Target, archaeal ribonuclease P protein component 4: MNTATRNIALHRIQKLFQLAESVANENRELSEDYAEVARRISMAARIRIPRENRRWICRGCKRLILPGANCRVRIQKRREPHLVITCNYCGRHMRYPIKPKGIKKI

Starting binder, a nanobody (VHH): QVQLQESGGGLVQAGGSLRLSCATSTHQFTKYIFAWFRQAPGKEREFVAVLDFSEHDGDYANSVKNRFTISRDNAKNTVYLQMNSLKPEDTAVYYCAAFSFNSTSNGPVFYINWGQGTQVTVSS

Here is the predicted structure of the unmutated complex.
């Protein structure tokens, strides 16, 4: 695949995820459809889904999860503070450490 | 990088209500998970509420459940904390927070970014 074709496919993937996010609260089915099309383009073009969009893909069922629409978010403080995202489709708990942003910005 | 500015704090009598606002610098509201924390003098900063994307699907500290409601207005890029039935023990500086996802060499994490805080004082 040449560079121009990859750039077109990447742009479509990014736009489809933007659309999915924009309609997530109003029309969940349409949001899922946009994300599904984006995933199909990613597979066909062999382009990795951008990191910002990958954070919203369930590690269990691989469906698009958006906070509040397809998942629940909570803060757990047991041993260390961590953020827990639970997929509403398959119930997978995804745990993430919380780190302070104390490092000076570039 | 997201900037957060809290407002709406003040002095209120016990049993009263107050709504805090957190103006955010981002149009990409789904890029972040937003929350409220609070810190009383001499105490550690404690979790109050975290917002998911739905209007009512959030998580709350036990001490504020059924009294506080977190919400957002995406058109105004603003996060809110509605505080009802306020008690003197709710007196604290309230901080808006944004969690941003990052991949690191040690795996994925969420970084937390803080606002400046707004003082809430509840008199008996």
């Amino acid at each position: 695949m040449n560079t121009a074709t990859r750039n077109i496919a990447l742009h479509r993937i990014q736009k489809l995820f933007q659309l999915a996010e924009s309609v997530a609260n109003e029309n969940r089915e349409l949001s899922e459809d946009y994300a599904e099309v984006a995933r199909r383009i990613s597979m066909a073009a062999r382009i990795r889904i951008p990191r910002e969009n990958r954070r919203w893909i369930c590690r269990g069922c691989k469906r698009l999860i958006l906070p509040g629409a397809n998942c629940r978010v909570r803060i757990q403080k047991r041993r260390e503070p961590h953020l827990v995202i639970t997929c509403n489709y398959c119930g997978r708990h995804m745990r993430y450490p919380i780190k302070p942003k104390g490092i000076k910005k570039i | 990088q997201v900037q957060l500015q809290e407002s709406g704090g003040g002095l209120v009598q016990a049993g009263g209500s107050l709504r805090l606002s957190c103006a955010t610098s981002t149009h990409q509201f789904t890029k972040y998970i937003f929350a409220w924390f609070r810190q009383a003098p001499g105490k550690e900063r404690e979790f109050v509420a975290v917002l998911d994307f739905s209007e009512h699907d959030g998580d709350y500290a036990n001490s504020v459940k059924n009294r506080f409601t977190i919400s957002r207005d995406n058109a105004k890029n603003t996060v809110y904390l509605q505080m009802n039935s306020l008690k003197p023990e709710d007196t604290a500086v309230y901080y808006c927070a944004a969690f941003s996802f990052n991949s690191t060499s040690n795996g994925p994490v969420f970084y937390i970014n803080w606002g400046q805080g707004t003082q809430v004082t509840v008199s008996s």

The site centres on target strands bearing Val73, Ile75, Leu83, Ile85 and Tyr96 to Pro100, bordered by the Pro67–Gly68 loop and an arginine-rich helix. The binder's CDR2 lies near Gly68 and Val73, while CDR3 pairs backbone to backbone with the target from Pro97 to Lys101. Numbering is sequential along each chain, not by an antibody scheme. All structures and binding outcomes here are predictions, with no affinity measurements behind them.

The first design introduces Ser54Arg in CDR2 and Phe110Tyr and Tyr111Asn in CDR3. Initially, Ser54 touches target Gly68, Phe110 rests on target Leu83, Ile85 and Tyr96, and Tyr111 flanks target Lys99 and Lys101. The combination is predicted to be neutral and is not kept. The binder shifts: Tyr110 meets target Trp56 and Tyr96, Asn111 has no stable partner, and the new arginine approaches the like-charged target Arg28. Fresh CDR1 contacts may offset losses in CDR3.

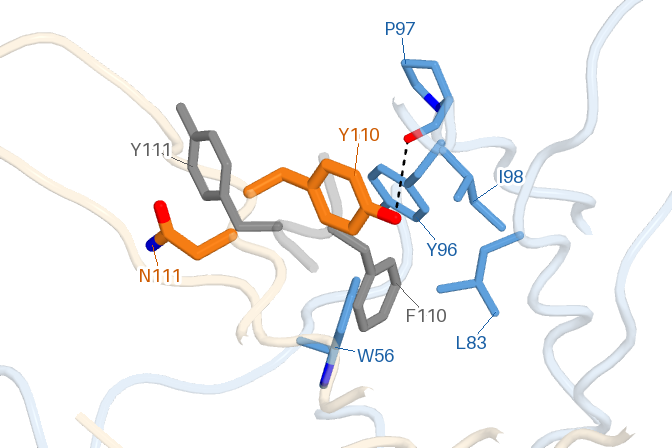
Phe110Tyr and Tyr111Asn near target Trp56, Tyr96 and Pro97, with the old binder overlaid on the new pose; old side chains are gray, new ones orange and target residues blue. Here and below, any dashes link polar atoms that lie close in one sampled model; the text follows the consensus of the predictions, so the two can differ.

Asp57Asn and Phe99Asp alter a CDR2 salt bridge to target Arg72 and a CDR3 ring lying against target Ile75, Leu83 and Ile98. The pair is predicted to be strongly deleterious, and no reliable complex emerges. Placing a carboxylate among aliphatic side chains is probably costly, although the lost salt bridge may also contribute.

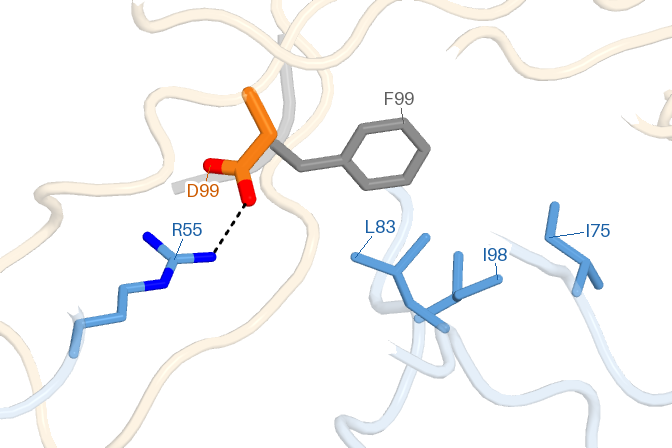
Phe99Asp with target Ile75, Leu83 and Ile98.

The next design combines Asp52Ile, Phe53Gln and Phe99Tyr. In CDR2, Asp52 contacts target Gly68 and Val73 and Phe53 contacts target Pro67, while Phe99 occupies the aliphatic patch. The predicted effect is deleterious, with the binder's placement uncertain. Branching at 52, loss of the ring at 53 and a buried hydroxyl at 99 are all plausible causes.

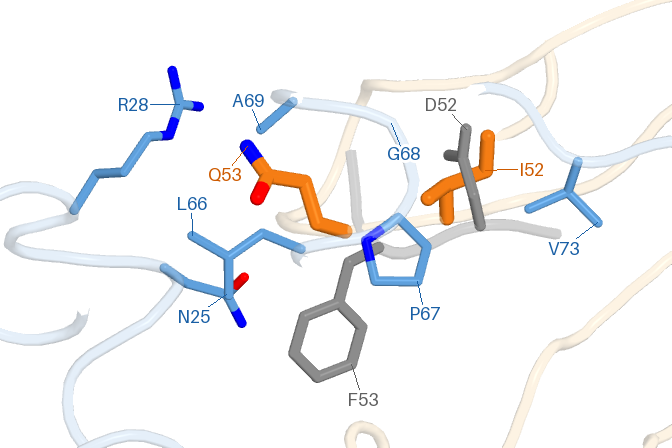
Phe53Gln and Asp52Ile with target Pro67, Gly68 and Val73.

Phe53Tyr adds a hydroxyl to the ring beside target Pro67, and Asn113Ser shortens a CDR3 residue that only grazes target Lys101. These substitutions are predicted to be neutral. Tyr53 touches target Leu66 and Pro67 and forms a backbone hydrogen bond with the latter, while binder Asp52 loses target Val73. Ser113 stays peripheral. The target loop appears to accept either ring.

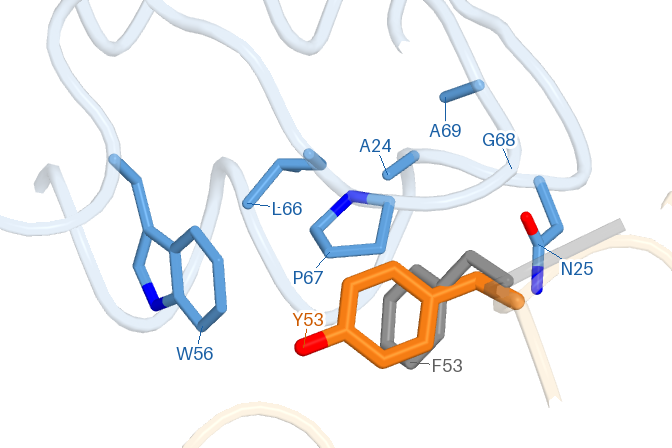
Phe53Tyr with target Leu66, Pro67 and Gly68.

Lys31Arg changes a CDR1 residue in marginal contact with target Arg55, and Phe53Trp enlarges the ring at target Pro67. The predicted outcome is neutral. Trp53 settles against target Gly68, Cys71 and Arg72, suggesting room for a larger aromatic group, while Arg31 keeps a positive charge near target Arg55.

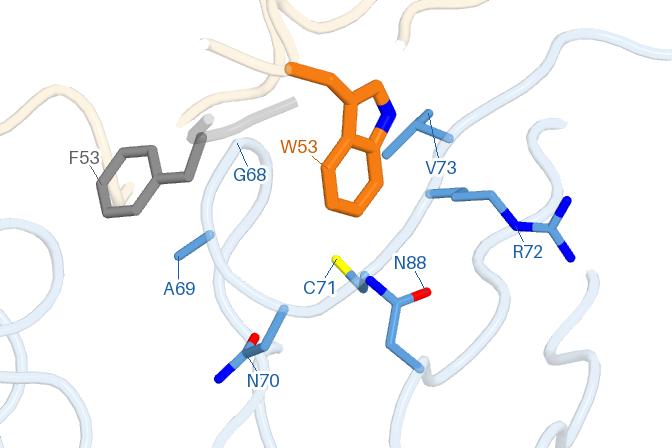
Phe53Trp with target Gly68, Cys71 and Arg72, the old binder overlaid on the new pose.

Gly58Ser affects a CDR2 residue with no consistent target contact, and Phe101Glu replaces a CDR3 ring that lies against target Arg55 and Tyr96. Together they are predicted to be strongly deleterious, leaving the binding mode unresolved. Glutamate could complement the arginine's charge, but it lacks a flat face for either neighbor. Losing glycine may also strain CDR2.

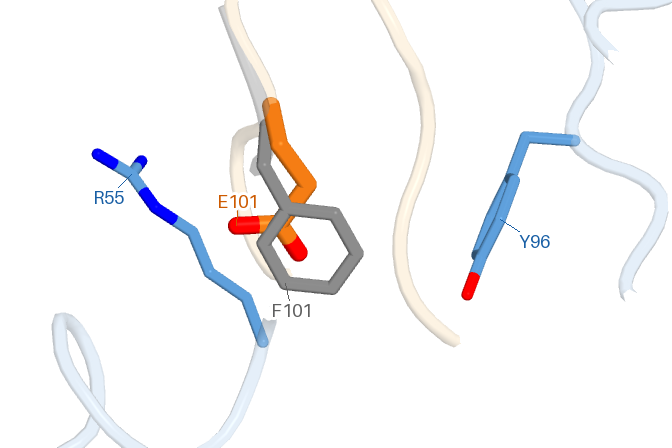
Phe101Glu with target Arg55 and Tyr96.

Lys31Arg, at the fringe of target Arg55, is next paired with Asp52Leu, where the aspartate touches target Gly68 and Val73. This design is predicted to be deleterious and has no dependable orientation. Because Arg31 is tolerated alongside Trp53, Leu52 is the likelier cause. A small polar residue may fit this spot, or support the CDR2 turn, better than a hydrophobic one.

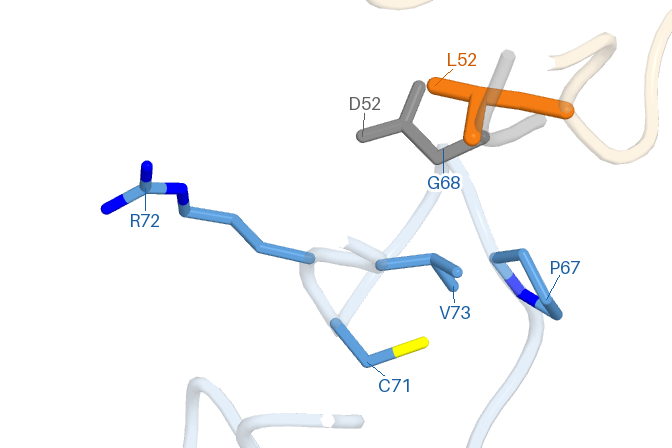
Asp52Leu with target Gly68, Arg72 and Val73.

Another design carries Thr30Arg, Phe53Trp and Phe110Tyr. Thr30 in CDR1 brushes target Trp56, Phe53 touches target Pro67, and Phe110 covers target Leu83, Ile85 and Tyr96. The set is predicted to be neutral. Arg30 just reaches target Asn25, and Trp53 contacts target Pro67 and Ile85. Tyr110 retains target Leu83, Tyr96 and the backbone pairing, so the ring swaps seem conservative.

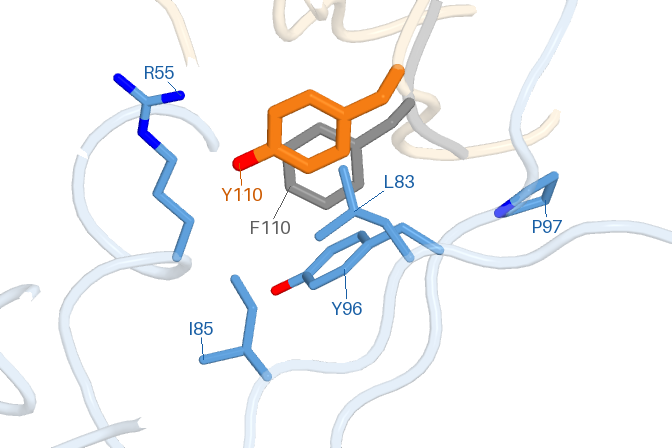
Phe110Tyr with target Leu83, Ile85, Tyr96 and Pro97.

Ser54Asn, Gly58Ala and Pro108Val change the serine beside target Gly68, the noncontacting glycine, and a CDR3 proline resting on target Tyr96. A strongly deleterious effect is predicted, and the model cannot place the binder with confidence. Glycine permits unusual backbone angles and proline restricts them, so either loss could reshape a loop.

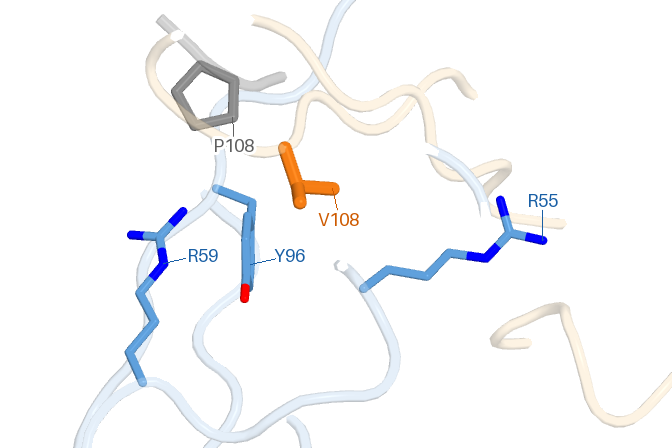
Pro108Val with target Arg55, Arg59 and Tyr96.

Asp59Arg and Pro108Lys put positive charges in place of a CDR2 aspartate next to target Arg74 and the proline on target Tyr96. The design is predicted to be strongly deleterious, again without a trustworthy complex. Repulsion from this basic surface is a reasonable explanation, as is the loss of the proline.

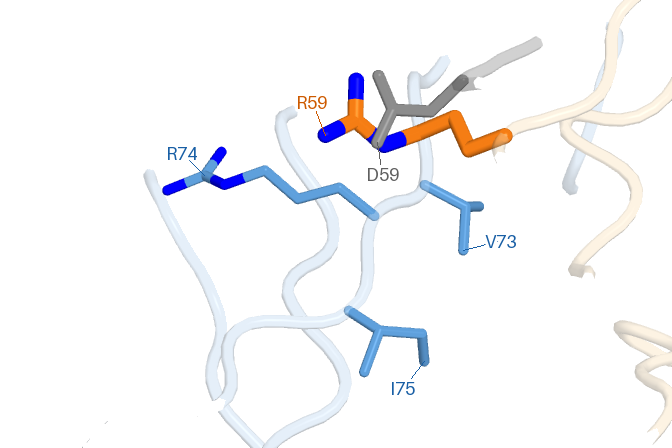
Asp59Arg with target Val73, Arg74 and Ile75.

Asp52Phe, Asp59Asn and Phe101Met replace the residues that contact target Gly68 and Val73, target Arg74, and target Arg55 and Tyr96, respectively. The prediction is strongly deleterious, with no well-defined binding mode. The design removes two negative charges facing a basic protein and trades a ring for a flexible chain, and these effects cannot be separated.

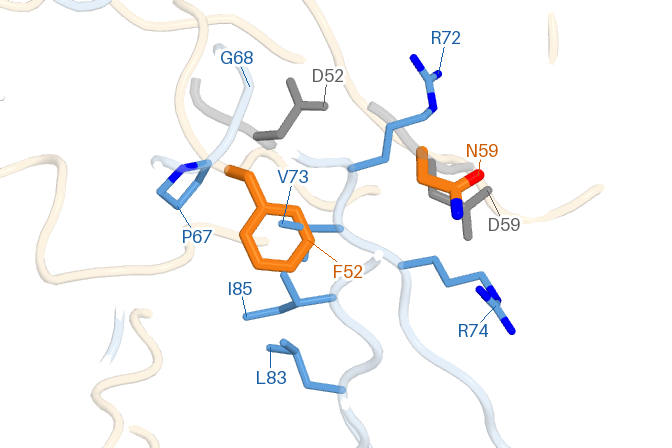
Asp52Phe and Asp59Asn with target Gly68, Val73 and Arg74, the variant overlaid on the earlier design's pose.

Ser54Val and Tyr111Thr place β-branched residues where serine meets target Gly68 and tyrosine meets target Lys99 and Lys101. Their joint effect is predicted to be neutral. Val54 keeps its contact, Thr111 retains only target Lys101, and binder Ile112 loses its backbone hydrogen bond to that lysine. The ring at 111 appears dispensable in this context.

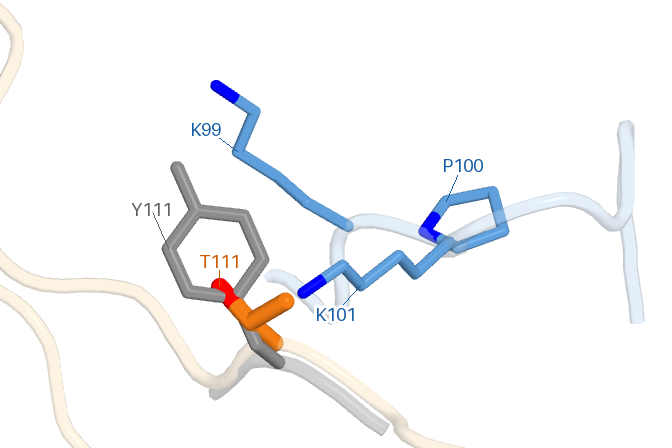
Tyr111Thr with target Lys99, Pro100 and Lys101.

Lys31Gln removes the charge that skirts target Arg55, and Ser103Glu replaces a CDR3 serine touching target Arg51. The pair is predicted to be beneficial, and this design replaces the starting binder as the running best. Gln31 hydrogen-bonds to target Arg55, while Glu103 forms a salt bridge with target Arg54. Both plausibly improve complementarity with the basic helix, though neither is tested alone.

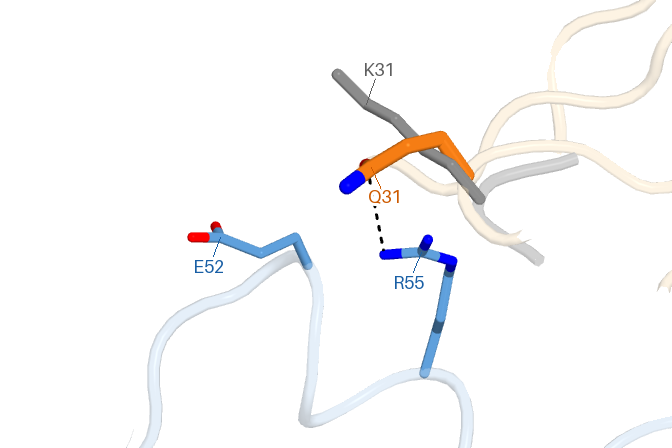
Lys31Gln with target Glu52 and Arg55.

On this background, Asn102Leu, Phe110Leu and Tyr111Phe alter CDR3. Asn102 has no regular partner, Phe110 sits on target Leu83, Ile85 and Tyr96, and Tyr111 lies along target Lys99 and Lys101. The combination is predicted to be deleterious. The binder moves, and Leu110 contacts target Trp56 and Tyr96 without the former backbone pairing. Leu102 and Phe111 make only glancing contacts, and binder Phe99 loses target Ile75. Leucine may fill the space at 110 less well than a ring.

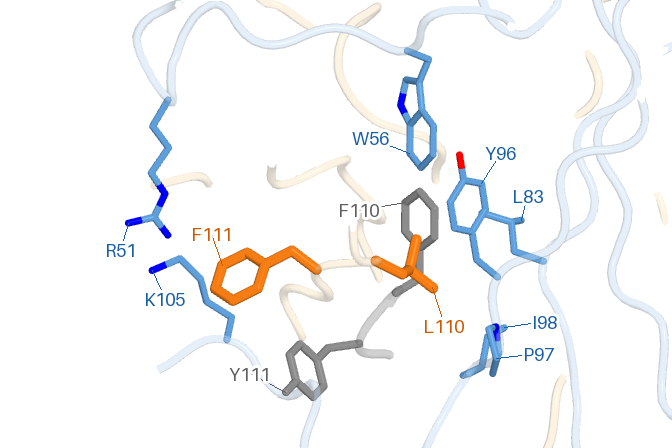
Phe110Leu and Tyr111Phe with target Trp56, Leu83, Tyr96 and Pro97.

Val109Ile enlarges a CDR3 residue touching target Pro97 and Lys99, and Tyr111Phe removes the hydroxyl near target Lys99 and Lys101. Although conservative, the substitutions are predicted to be deleterious. Both new residues keep the same partners, so the contacts do not explain the result.

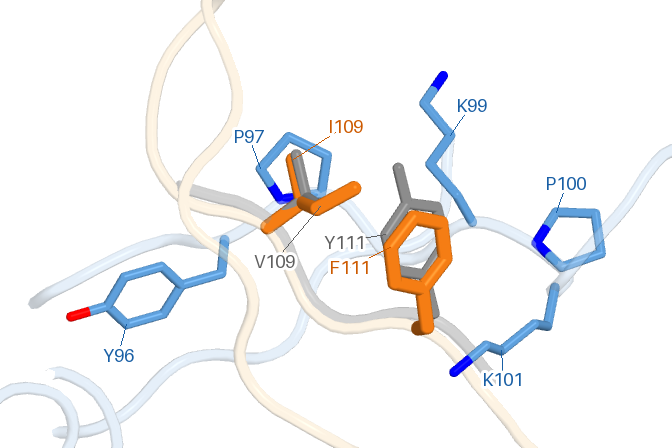
Tyr111Phe and Val109Ile with target Pro97, Lys99 and Lys101.

Ser54Arg and Tyr111Asn revisit the positions beside target Gly68 and the two target lysines, this time with Phe110 intact. The design is predicted to be neutral against the running best. The arginine lightly touches target Asn25 and Gly68, while Asn111 contacts target Lys101 and hydrogen-bonds to the backbone of target Lys99. That bond may compensate for the missing ring.

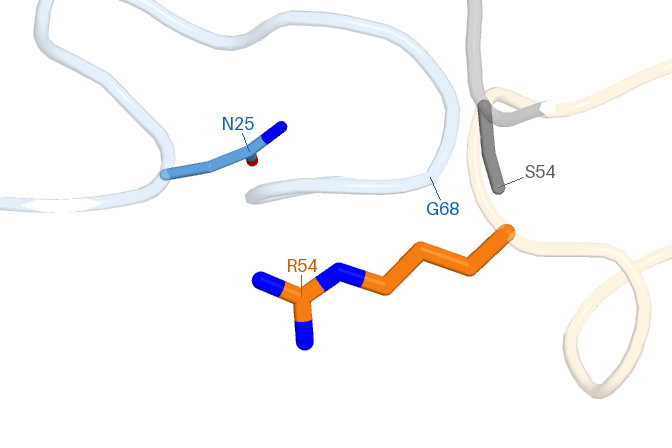
Ser54Arg with target Asn25 and Gly68, the old binder overlaid on the new pose.

Thr30Leu and Ile33Ala in CDR1 accompany Tyr111Asn. In the running best, Thr30 hydrogen-bonds to target Glu21, Ile33 nestles against target Trp56, Val73 and Leu83, and Tyr111 contacts target Lys99 and Lys101. The three are predicted to be strongly deleterious, and no credible complex forms. Since Asn111 is tolerated elsewhere, CDR1 is the probable source. Arginine is accepted at 30 in the starting background, which casts more suspicion on a cavity left by Ala33.

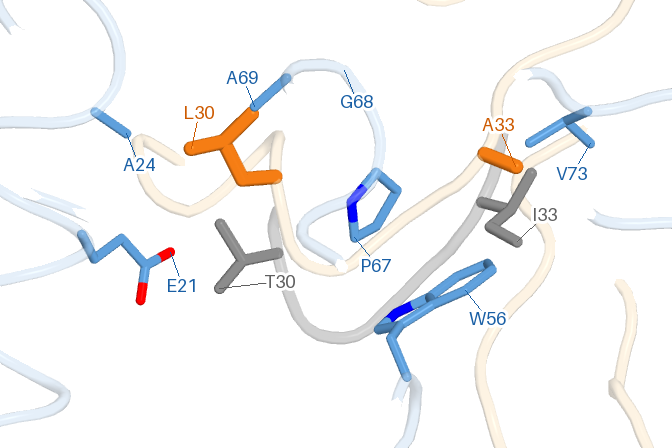
Thr30Leu and Ile33Ala with target Glu21, Trp56 and Val73.

Ser54His and Phe99Arg replace the serine at target Gly68 and the ring on target Ile75, Leu83 and Ile98. The predicted result is strongly deleterious, with the binder's position undetermined. Position 54 accepts valine and arginine, so a charge forced into the hydrophobic patch at 99 is the more likely reason.

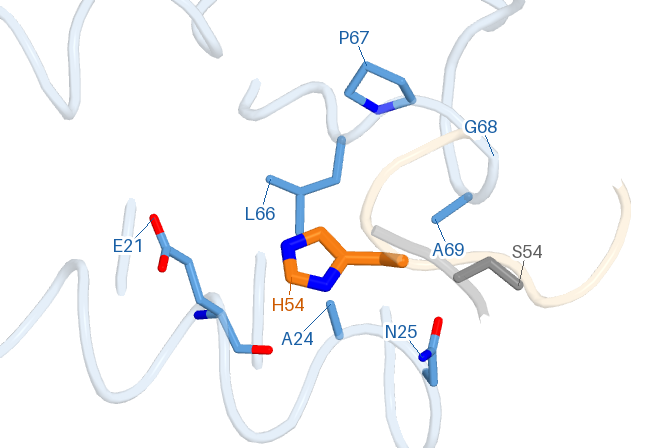
Ser54His with target Asn25, Pro67 and Gly68, the variant overlaid on the earlier design's pose.

Phe101Tyr, Asn102Asp and Phe110Tyr change the ring against target Arg55 and Tyr96, its unengaged neighbor, and the ring on target Leu83, Ile85 and Tyr96. This design is predicted to be beneficial and becomes the running best. Tyr101 adds target Arg51 to its partners, Asp102 forms a salt bridge with that arginine, and Tyr110 preserves the existing contacts. Binder Phe53 also gains target Val73. Closer engagement of the basic helix probably accounts for the gain, but no substitution is isolated.

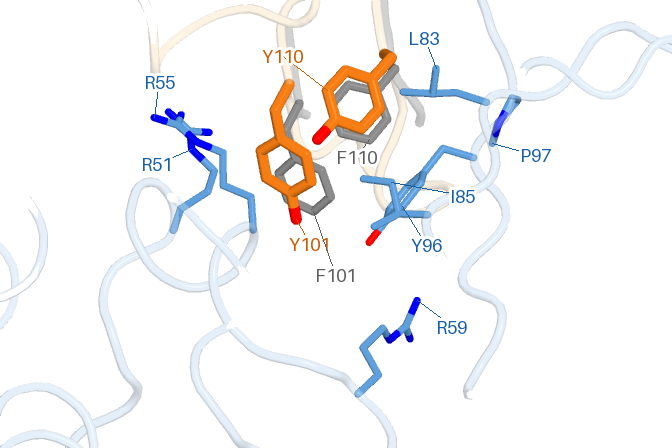
Phe110Tyr and Phe101Tyr with target Arg51, Arg55, Leu83 and Tyr96.

The best design overall thus carries Lys31Gln, Phe101Tyr, Asn102Asp, Ser103Glu and Phe110Tyr. It is predicted to bind far better than the starting nanobody, although confidence in its interface is only moderate and Gln31 is no longer among the main contacts.

Final binder: QVQLQESGGGLVQAGGSLRLSCATSTHQFTQYIFAWFRQAPGKEREFVAVLDFSEHDGDYANSVKNRFTISRDNAKNTVYLQMNSLKPEDTAVYYCAAFSYDETSNGPVYYINWGQGTQVTVSS

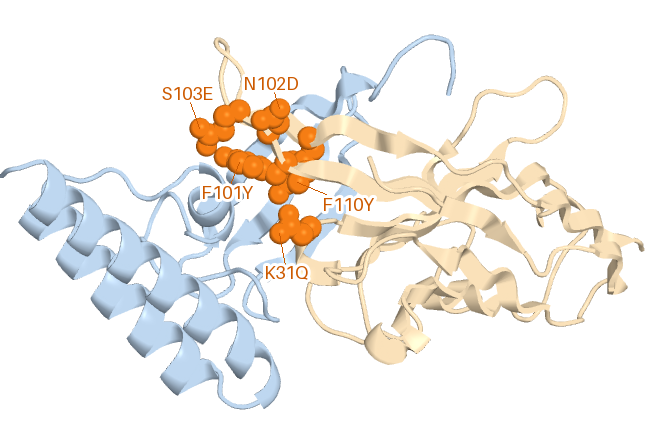
The whole final complex, with the target in pale blue, the binder in pale orange and side chains that differ from the start as orange spheres.

The predictions favor a binder that covers the target's strands with hydrophobic side chains: Ile33 on target Val73 and Leu83, framework Phe47 and CDR2 Val50 on target Ile75, and Phe99 on target Ile75, Leu83 and Ile98. Binder positions 101 and 110 suit phenylalanine or tyrosine against target Tyr96, with residues 110 and 112 pairing with the target backbone from Pro97 to Lys101. Along the basic helix, the favored pattern is acidic residues at binder 102 and 103, facing target Arg51 and Arg54, and uncharged glutamine at 31. Binder position 53 accepts phenylalanine, tyrosine or tryptophan, position 54 tolerates some variety, and position 111 admits small polar residues.

The predictions disfavor designs with a charge or hydroxyl at binder 99, a large hydrophobic residue at 52, a nonaromatic residue at 101 or 110, alanine at 33 or phenylalanine at 111, as well as those that replace Asp57, Gly58, Asp59 or Pro108. Because these substitutions always appear in combination, each caution is an inference. Overall, the modelled target prefers an intact hydrophobic core and CDR3 backbone pairing, with negative charge placed beside its arginines.